Researcher: Which surface of the target, a bacterial HIT family protein, does this nanobody cover?

Target: MDCIFCNIIKGDSAAEILYRDDKVISFLDIRPVNLGHTLVVPIEHHSNFEEMPDDLLAYMFPVLRDISVAVKKGTGAEGFNVICNNGKTAGQTVFHCHYHIIPRFDSDLIRYKIDFKSYSREELNHYGNLIRNSLRNNNG

Starting nanobody: QLQLVESGGGLVQAGGSMRLSCAASGSIEPYPMGWHRQAPGKQRELVAAIVANRIIYDDSVKGRFTISRDNTKNTVYLQMNSLKVEDTAVYYCARVLYGGNTANYWGQGTQVTVSS

Modelled complex:
Amino acid sequence: MDCIFCNIIKGDSAAEILYRDDKVISFLDIRPVNLGHTLVVPIEHHSNFEEMPDDLLAYMFPVLRDISVAVKKGTGAEGFNVICNNGKTAGQTVFHCHYHIIPRFDSDLIRYKIDFKSYSREELNHYGNLIRNSLRNNNG
Amino acid sequence: QLQLVESGGGLVQAGGSMRLSCAASGSIEPYPMGWHRQAPGKQRELVAAIVANRIIYDDSVKGRFTISRDNTKNTVYLQMNSLKVEDTAVYYCARVLYGGNTANYWGQGTQVTVSS
């Protein structure tokens, strides 16, 4: 099956490439949330963040940081988001793991609709225990 | 296939200056680039690298050497000032991975000899 990011990596599809080495490629998103919206993508195809090998994760994060700084400086942004969407429900549309760098400005029109939840004391402890139990069970 | 060709090496007296150039056969703009050197009897070591927006220097050359690049000419430079005898080495241009210490493309090298 064709992956648009794999095609860009092979040179079969055009992209405005900002950085590349043997493990990581970075290029502009062609549907930017703000101008300068940048993607950071592993050369190896892994569907999402949870599939990424440990050594590739360790390699990519400093690169992601450095490119984020370059995006902020180059666009004159006041801040930036780093976002990795995992799964269709979280907004992932290309199933090749990638990080978005979105430059942000006080004047931009990006607004998130957030319906904040609250916990009872029992709910807070319960959700903490659910996650702790899952972490403990992944020891092996 | 990317080819890297170094030039500008030669003999120079201690305290002198020299500028190395590295011409690439294709675009270098998105790629991290660097210089390594190999002194007689020693392993090849990182001298300087440009990685994204960062410049990395080995401690032994900080303040004396300057790496730069001209992406429109697909060229990387190493300006070497206040040269010392211990800078004598074959200098290699490289396309490197992040951090600069590992390279996947090398030039053939240019000899720099610093005499006292």

Modeller: It covers a strand and its flanking loops, from Ile17 to Lys23, and a helical face from Tyr59 to Ile67. Nanobody CDR1 lies along the strand, CDR2 reaches target Tyr19 and Asp66, and CDR3 spans the helix and the loop around target Asp22. Numbering is sequential along each chain, not by an antibody scheme. All structures and outcomes here are computed, with no experimental confirmation.

Researcher: Is the nanobody substitution Tyr98Phe predicted to improve on the start?

Modeller: No, it is a step backward. In CDR3, Tyr98 rests against target Tyr59, Pro62, Val63 and Asp66, and hydrogen bonds to Arg65 and Asp66. Phenylalanine yields no reliable pose. It lacks only the hydroxyl, which suggests that this polar tip matters.

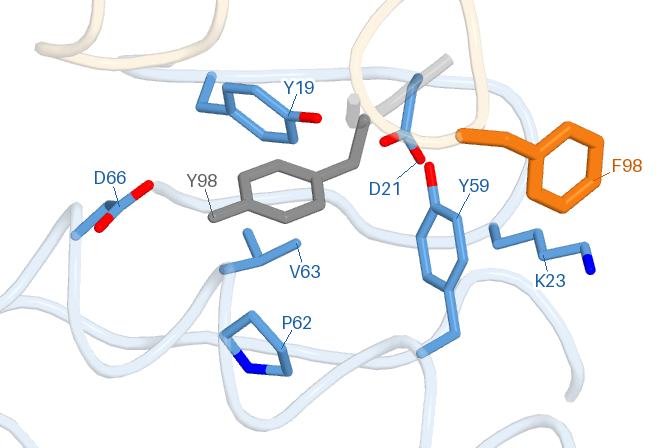
Tyr98Phe is overlaid on the earlier pose, with the old side chain gray, the new one orange and target residues, including Tyr59 and Asp66, blue. These views use one predicted model apiece and draw its polar contacts as dashes; a bond that most other predictions lack is treated as absent in the text.

Researcher: True or false: Leu97Asn changes predicted binding very little.

Modeller: False; it improves. Leucine in this CDR3 position leans on target Lys23 and Tyr59. Asparagine instead sits against target Asp22 and hydrogen bonds to its side chain and backbone, so an amide seems to suit this acidic loop. This design becomes the incumbent, the best so far and the base for further substitutions.

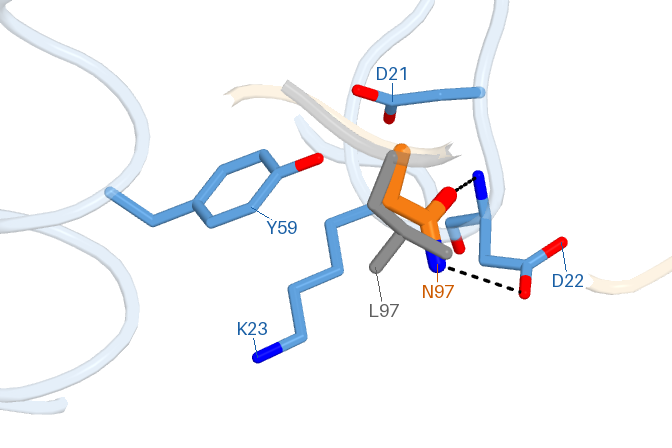
Leu97Asn is shown with target Asp21, Asp22, Lys23 and Tyr59.

Researcher: Determine whether predicted binding rises after Arg54Tyr.

Modeller: No, it falls sharply. Arg54 in CDR2 lies against target Asp66 and forms a salt bridge with it, despite the target's positive Arg65 nearby. Tyrosine cannot supply that charge, and the design has no dependable placement.

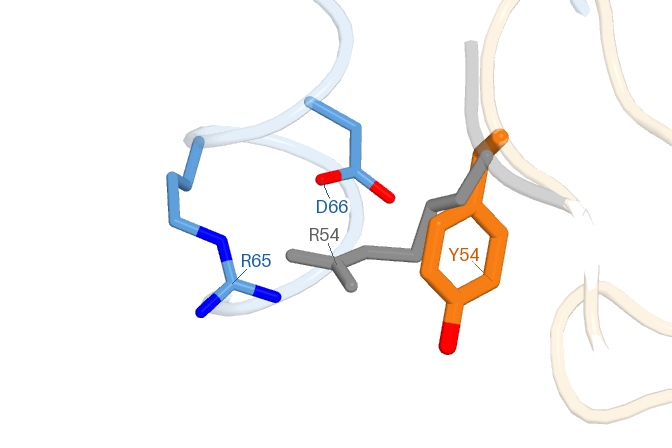
Arg54Tyr is overlaid on the earlier pose beside target Arg65 and Asp66.

Researcher: Is Tyr31Trp + Tyr98Trp expected to beat the incumbent?

Modeller: No, it is a large step backward. Tyr31 in CDR1 rests on target Arg20, and Tyr98 fits against the helix. With tryptophans, the pose is uncertain. The bigger rings may not fit, but neither can be blamed alone.

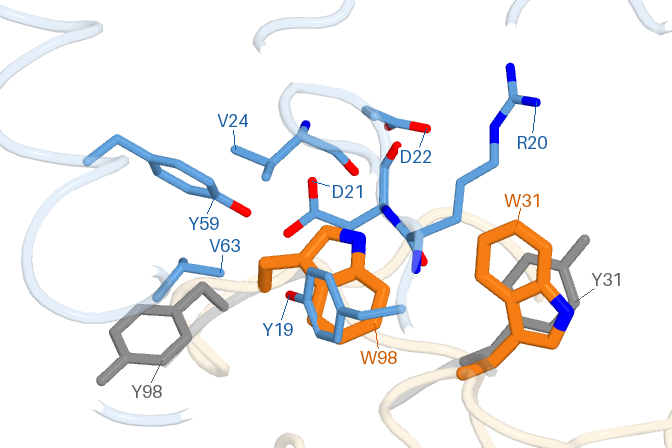
Tyr31Trp + Tyr98Trp is overlaid on the earlier pose near target Arg20, Tyr59 and Val63.

Researcher: True or false: Asn53Ser + Asn104Ser leaves modelled binding much the same.

Modeller: False; it improves, and both substitutions are carried forward. In CDR2, Asn53 hydrogen bonds to the backbone of target Asp66, whereas serine only grazes that residue. In CDR3, Ser104 keeps asparagine's hydrogen bond to target Asp22. These contacts do not explain the gain, and neither substitution can take sole credit.

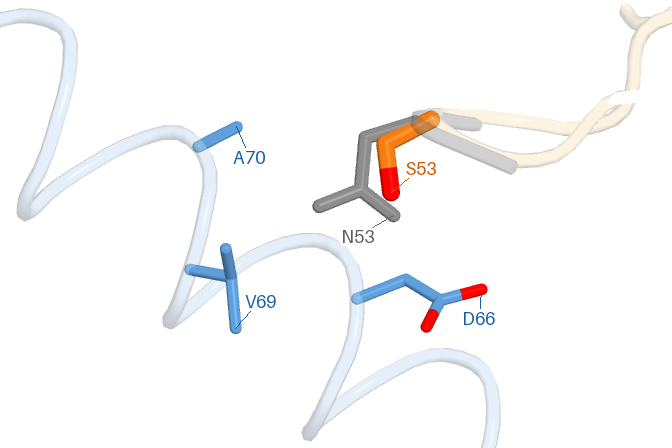
Asn53Ser is shown with target Asp66, Val69 and Ala70.

Researcher: Does computed binding rise after Tyr31Thr + Arg54Glu?

Modeller: No, it falls steeply, leaving no trustworthy pose. Threonine removes the ring that meets target Arg20, and glutamate puts an acid where arginine pairs with target Asp66. Lost packing and repulsion could both contribute.

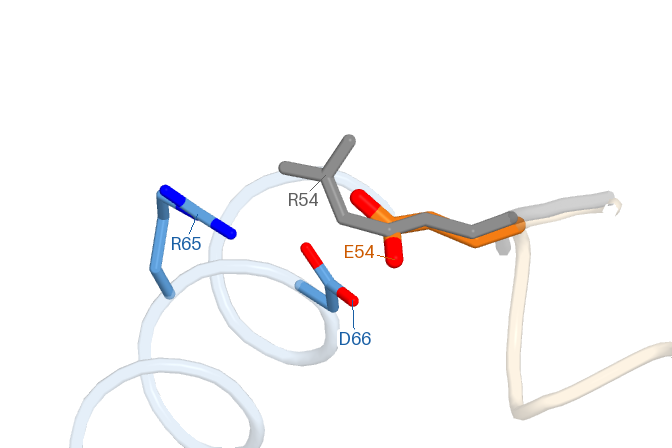
Arg54Glu is overlaid on the earlier pose near target Arg65 and Asp66.

Researcher: Is Arg54Leu a predicted improvement?

Modeller: No, it is a step back. Leucine only brushes target Asp66 and makes no salt bridge. A hydrocarbon side chain apparently cannot replace arginine's reach and charge.

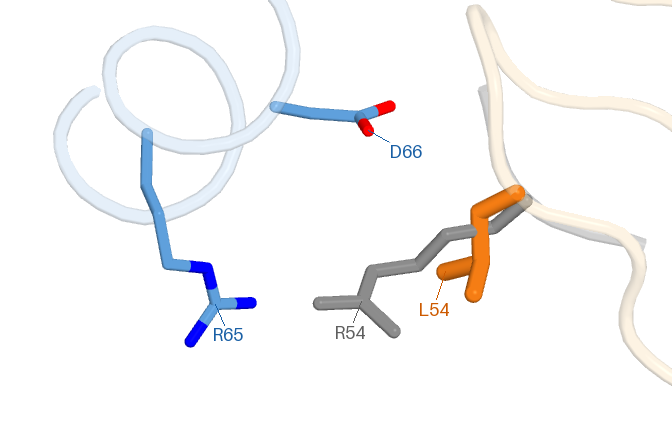
Arg54Leu appears beside target Arg65 and Asp66.

Researcher: True or false: Arg54Tyr + Tyr98Ile hardly alters predicted binding.

Modeller: False; it deteriorates greatly, and the placement is unreliable. The pair removes both the charge that engages target Asp66 and the aromatic ring on the helix. Arg54Tyr is already damaging alone, so isoleucine's share is unclear.

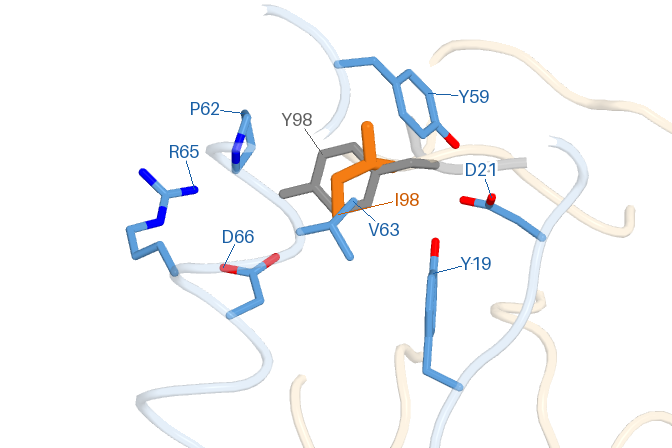
Tyr98Ile is shown with target Tyr59, Pro62, Val63 and Asp66.

Researcher: Determine whether modelled binding rises after Ala52Leu.

Modeller: Yes, it rises. Alanine in this CDR2 position touches only target Tyr19. Leucine keeps that contact and reaches target Asp66 and Ile67, probably filling space between strand and helix. Leu52 joins the incumbent.

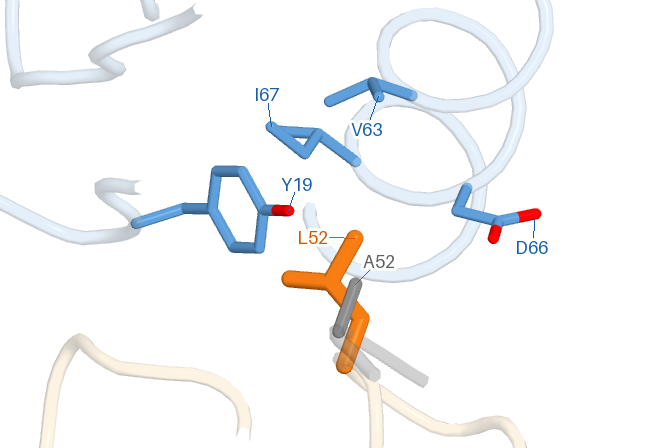
Ala52Leu appears among target Tyr19, Val63, Asp66 and Ile67.

Researcher: Is Tyr98Asn predicted to improve on that incumbent?

Modeller: No, it is far worse. Asparagine retains a backbone hydrogen bond to target Tyr59, but loses the packing along the helix and the hydrogen bonds to target Asp21 and Asp66. Taken with Tyr98Phe, this suggests that the site needs both ring and hydroxyl.

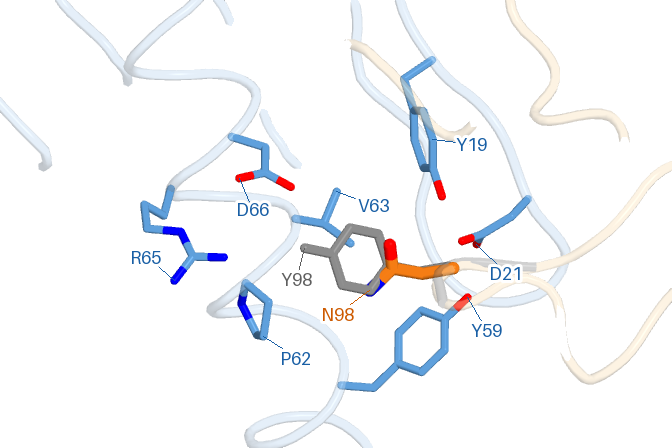
Tyr98Asn is shown with target Asp21, Tyr59, Pro62, Val63 and Asp66.

Researcher: True or false: Ser104Asp has little effect on computed binding.

Modeller: False; it deteriorates. In the incumbent, Ser104 only skims target Asp22, and aspartate makes no lasting contact. Nanobody Pro32 gains contact with target Asp21, but nanobody Asn97 loses its packing there and its hydrogen bonds to Asp22. An added negative charge near this acidic loop may unsettle the neighbouring interactions.

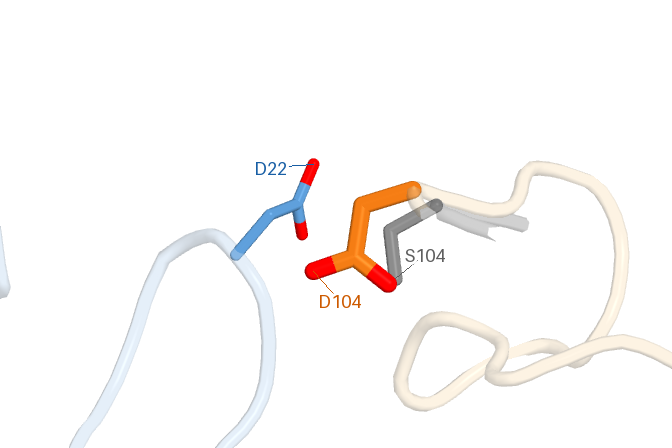
Ser104Asp appears beside target Asp22.

Researcher: Does predicted binding rise after Tyr31Asp + Ser104Ala?

Modeller: No, it drops heavily, with no credible pose. Ser104 has little contact with target Asp22 to lose, so removing the Tyr31 ring from target Arg20 is a plausible cause, though the pair does not isolate it.

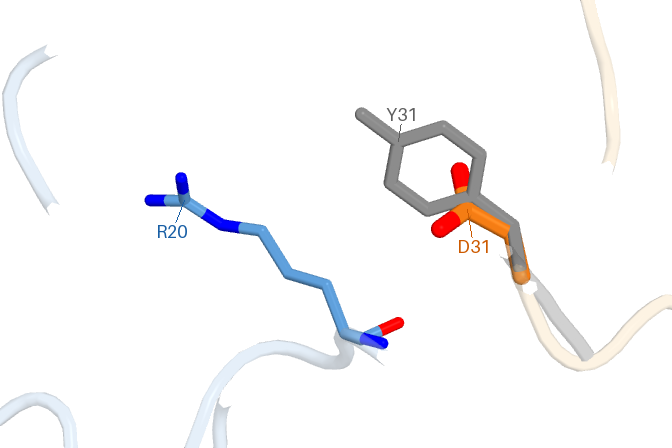
Tyr31Asp is overlaid on the earlier pose beside target Arg20.

Researcher: Is Arg54Ser expected to be an improvement?

Modeller: No, it is a step backward. Serine holds no consistent contact with the target. It is polar, but probably too short, as well as uncharged, to replace the salt bridge to target Asp66.

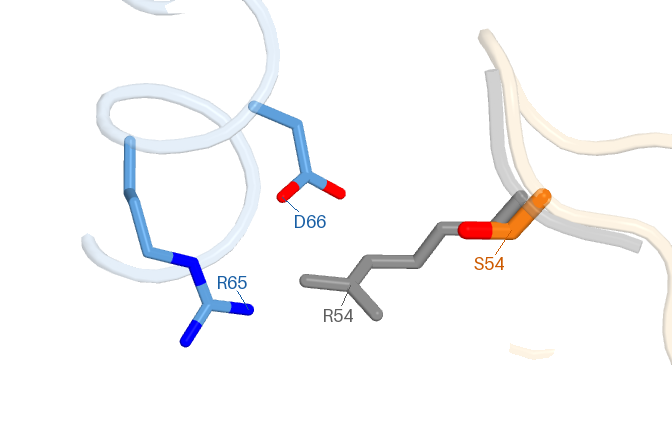
Arg54Ser is shown with target Arg65 and Asp66.

Researcher: True or false: Leu52Phe changes modelled binding very little.

Modeller: False; it weakens. Like leucine, phenylalanine meets target Tyr19, Asp66 and Ile67, but nanobody Arg54 loses its packing against Asp66. The ring may crowd that neighbour, making leucine the better size.

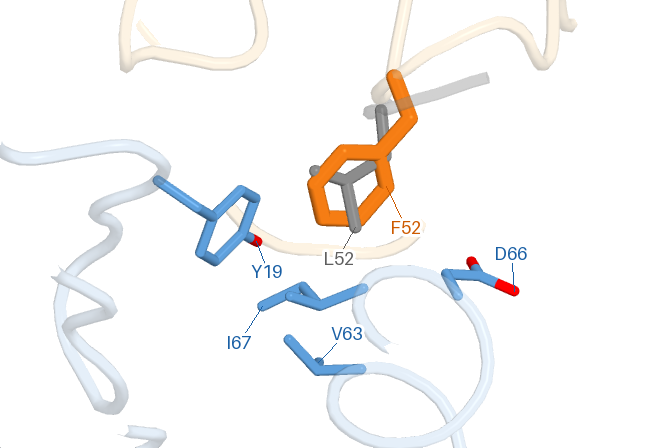
Leu52Phe appears among target Tyr19, Val63, Asp66 and Ile67.

Researcher: Determine whether predicted binding rises after Glu29Leu.

Modeller: No, it stays about flat. Neither side chain at this CDR1 position keeps contact with the target, which probably explains the indifference. The incumbent retains Glu29.

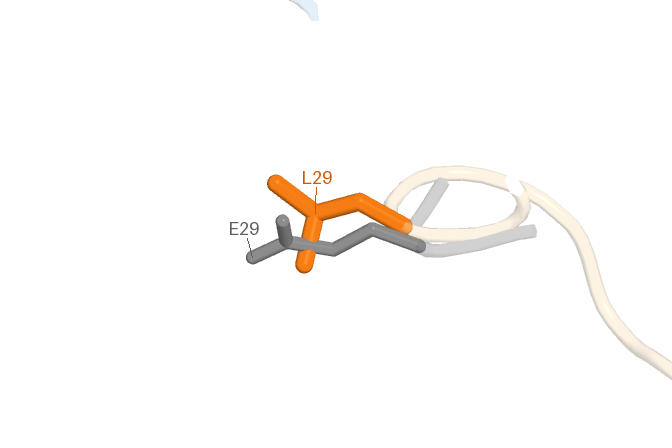
Glu29Leu is shown with no target residue close enough to draw.

Researcher: Is Pro32Leu + Leu52Lys predicted to beat the incumbent?

Modeller: No, it is a major step backward, and the pose is uncertain. Nanobody Pro32 and Leu52 both rest on target Tyr19. Losing proline may reshape CDR1, while lysine brings a charge toward target Tyr19 and Ile67, but their effects cannot be separated.

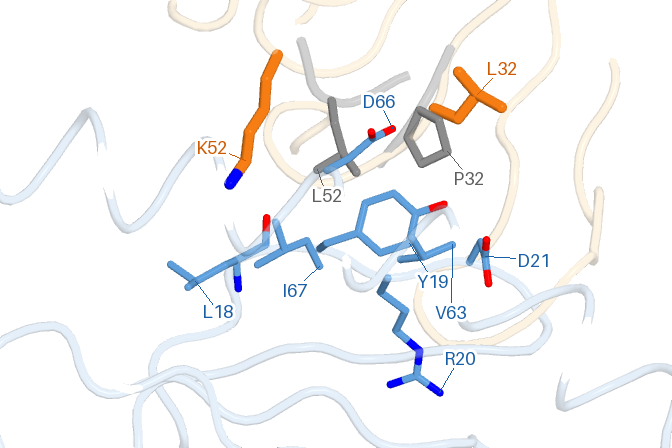
Pro32Leu + Leu52Lys is overlaid on the earlier pose near target Tyr19, Asp66 and Ile67.

Researcher: True or false: Arg54Glu alone makes little difference to computed binding.

Modeller: False; it deteriorates severely. The salt bridge and packing with target Asp66 disappear, and glutamate finds no stable partner, even with target Arg65 nearby. Repulsion from Asp66 likely adds to the cost of losing arginine.

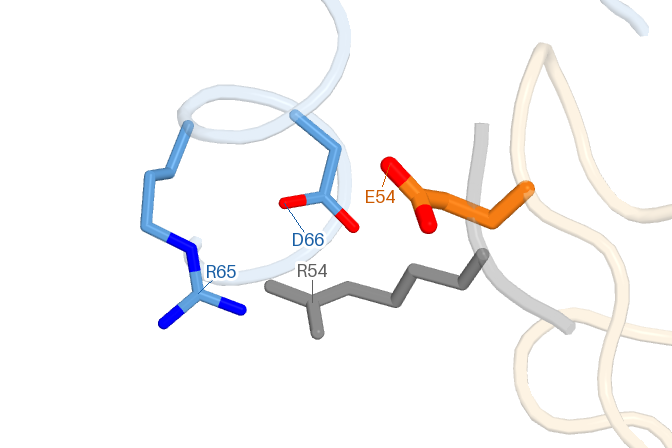
Arg54Glu appears beside target Arg65 and Asp66.

Researcher: Which design ranks best overall?

Modeller: The one carrying Ala52Leu + Asn53Ser + Leu97Asn + Asn104Ser. It is predicted to bind far better than the start, with a confidently modelled interface.

Its sequence is: QLQLVESGGGLVQAGGSMRLSCAASGSIEPYPMGWHRQAPGKQRELVAAIVLSRIIYDDSVKGRFTISRDNTKNTVYLQMNSLKVEDTAVYYCARVNYGGNTASYWGQGTQVTVSS

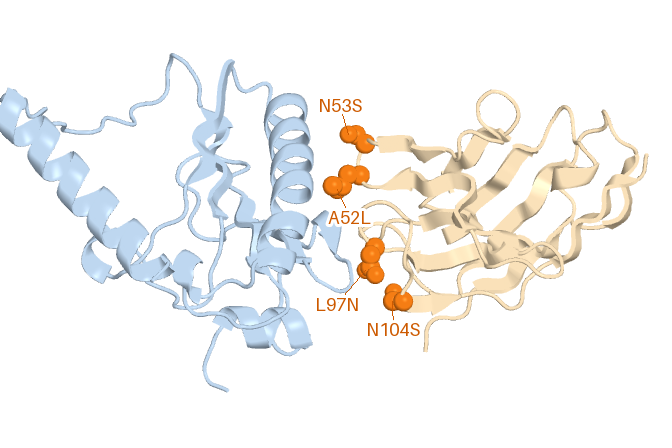
The whole final complex shows the target in pale blue and the nanobody in pale orange, with side chains that differ from the start as orange spheres.

Researcher: What does this target want from a binder?

Modeller: Against the helix, the predictions favor nanobody Tyr98, with a ring to cover target Tyr59, Pro62 and Val63 and a hydroxyl for Asp66. They also favor the long, positive Arg54, which pairs with that same aspartate. Every replacement tried at either position gives a poorer design.

Between strand and helix, nanobody position 52 does best with a medium hydrophobic side chain, leucine outranking both alanine and phenylalanine. At the acidic loop, Asn97 supplies hydrogen bonds to target Asp22. Along the strand, nanobody Pro30, Tyr31 and Pro32 cover target Ile17, Tyr19 and Arg20, with a backbone hydrogen bond between Pro30 and Arg20. Keeping them looks prudent, although the evidence comes only from contacts and paired substitutions. Serines at nanobody positions 53 and 104 are favored as a pair.

The predictions argue against acids at nanobody positions 54 and 104, which lie near target aspartates, and against extra bulk at 52 that could disturb Arg54.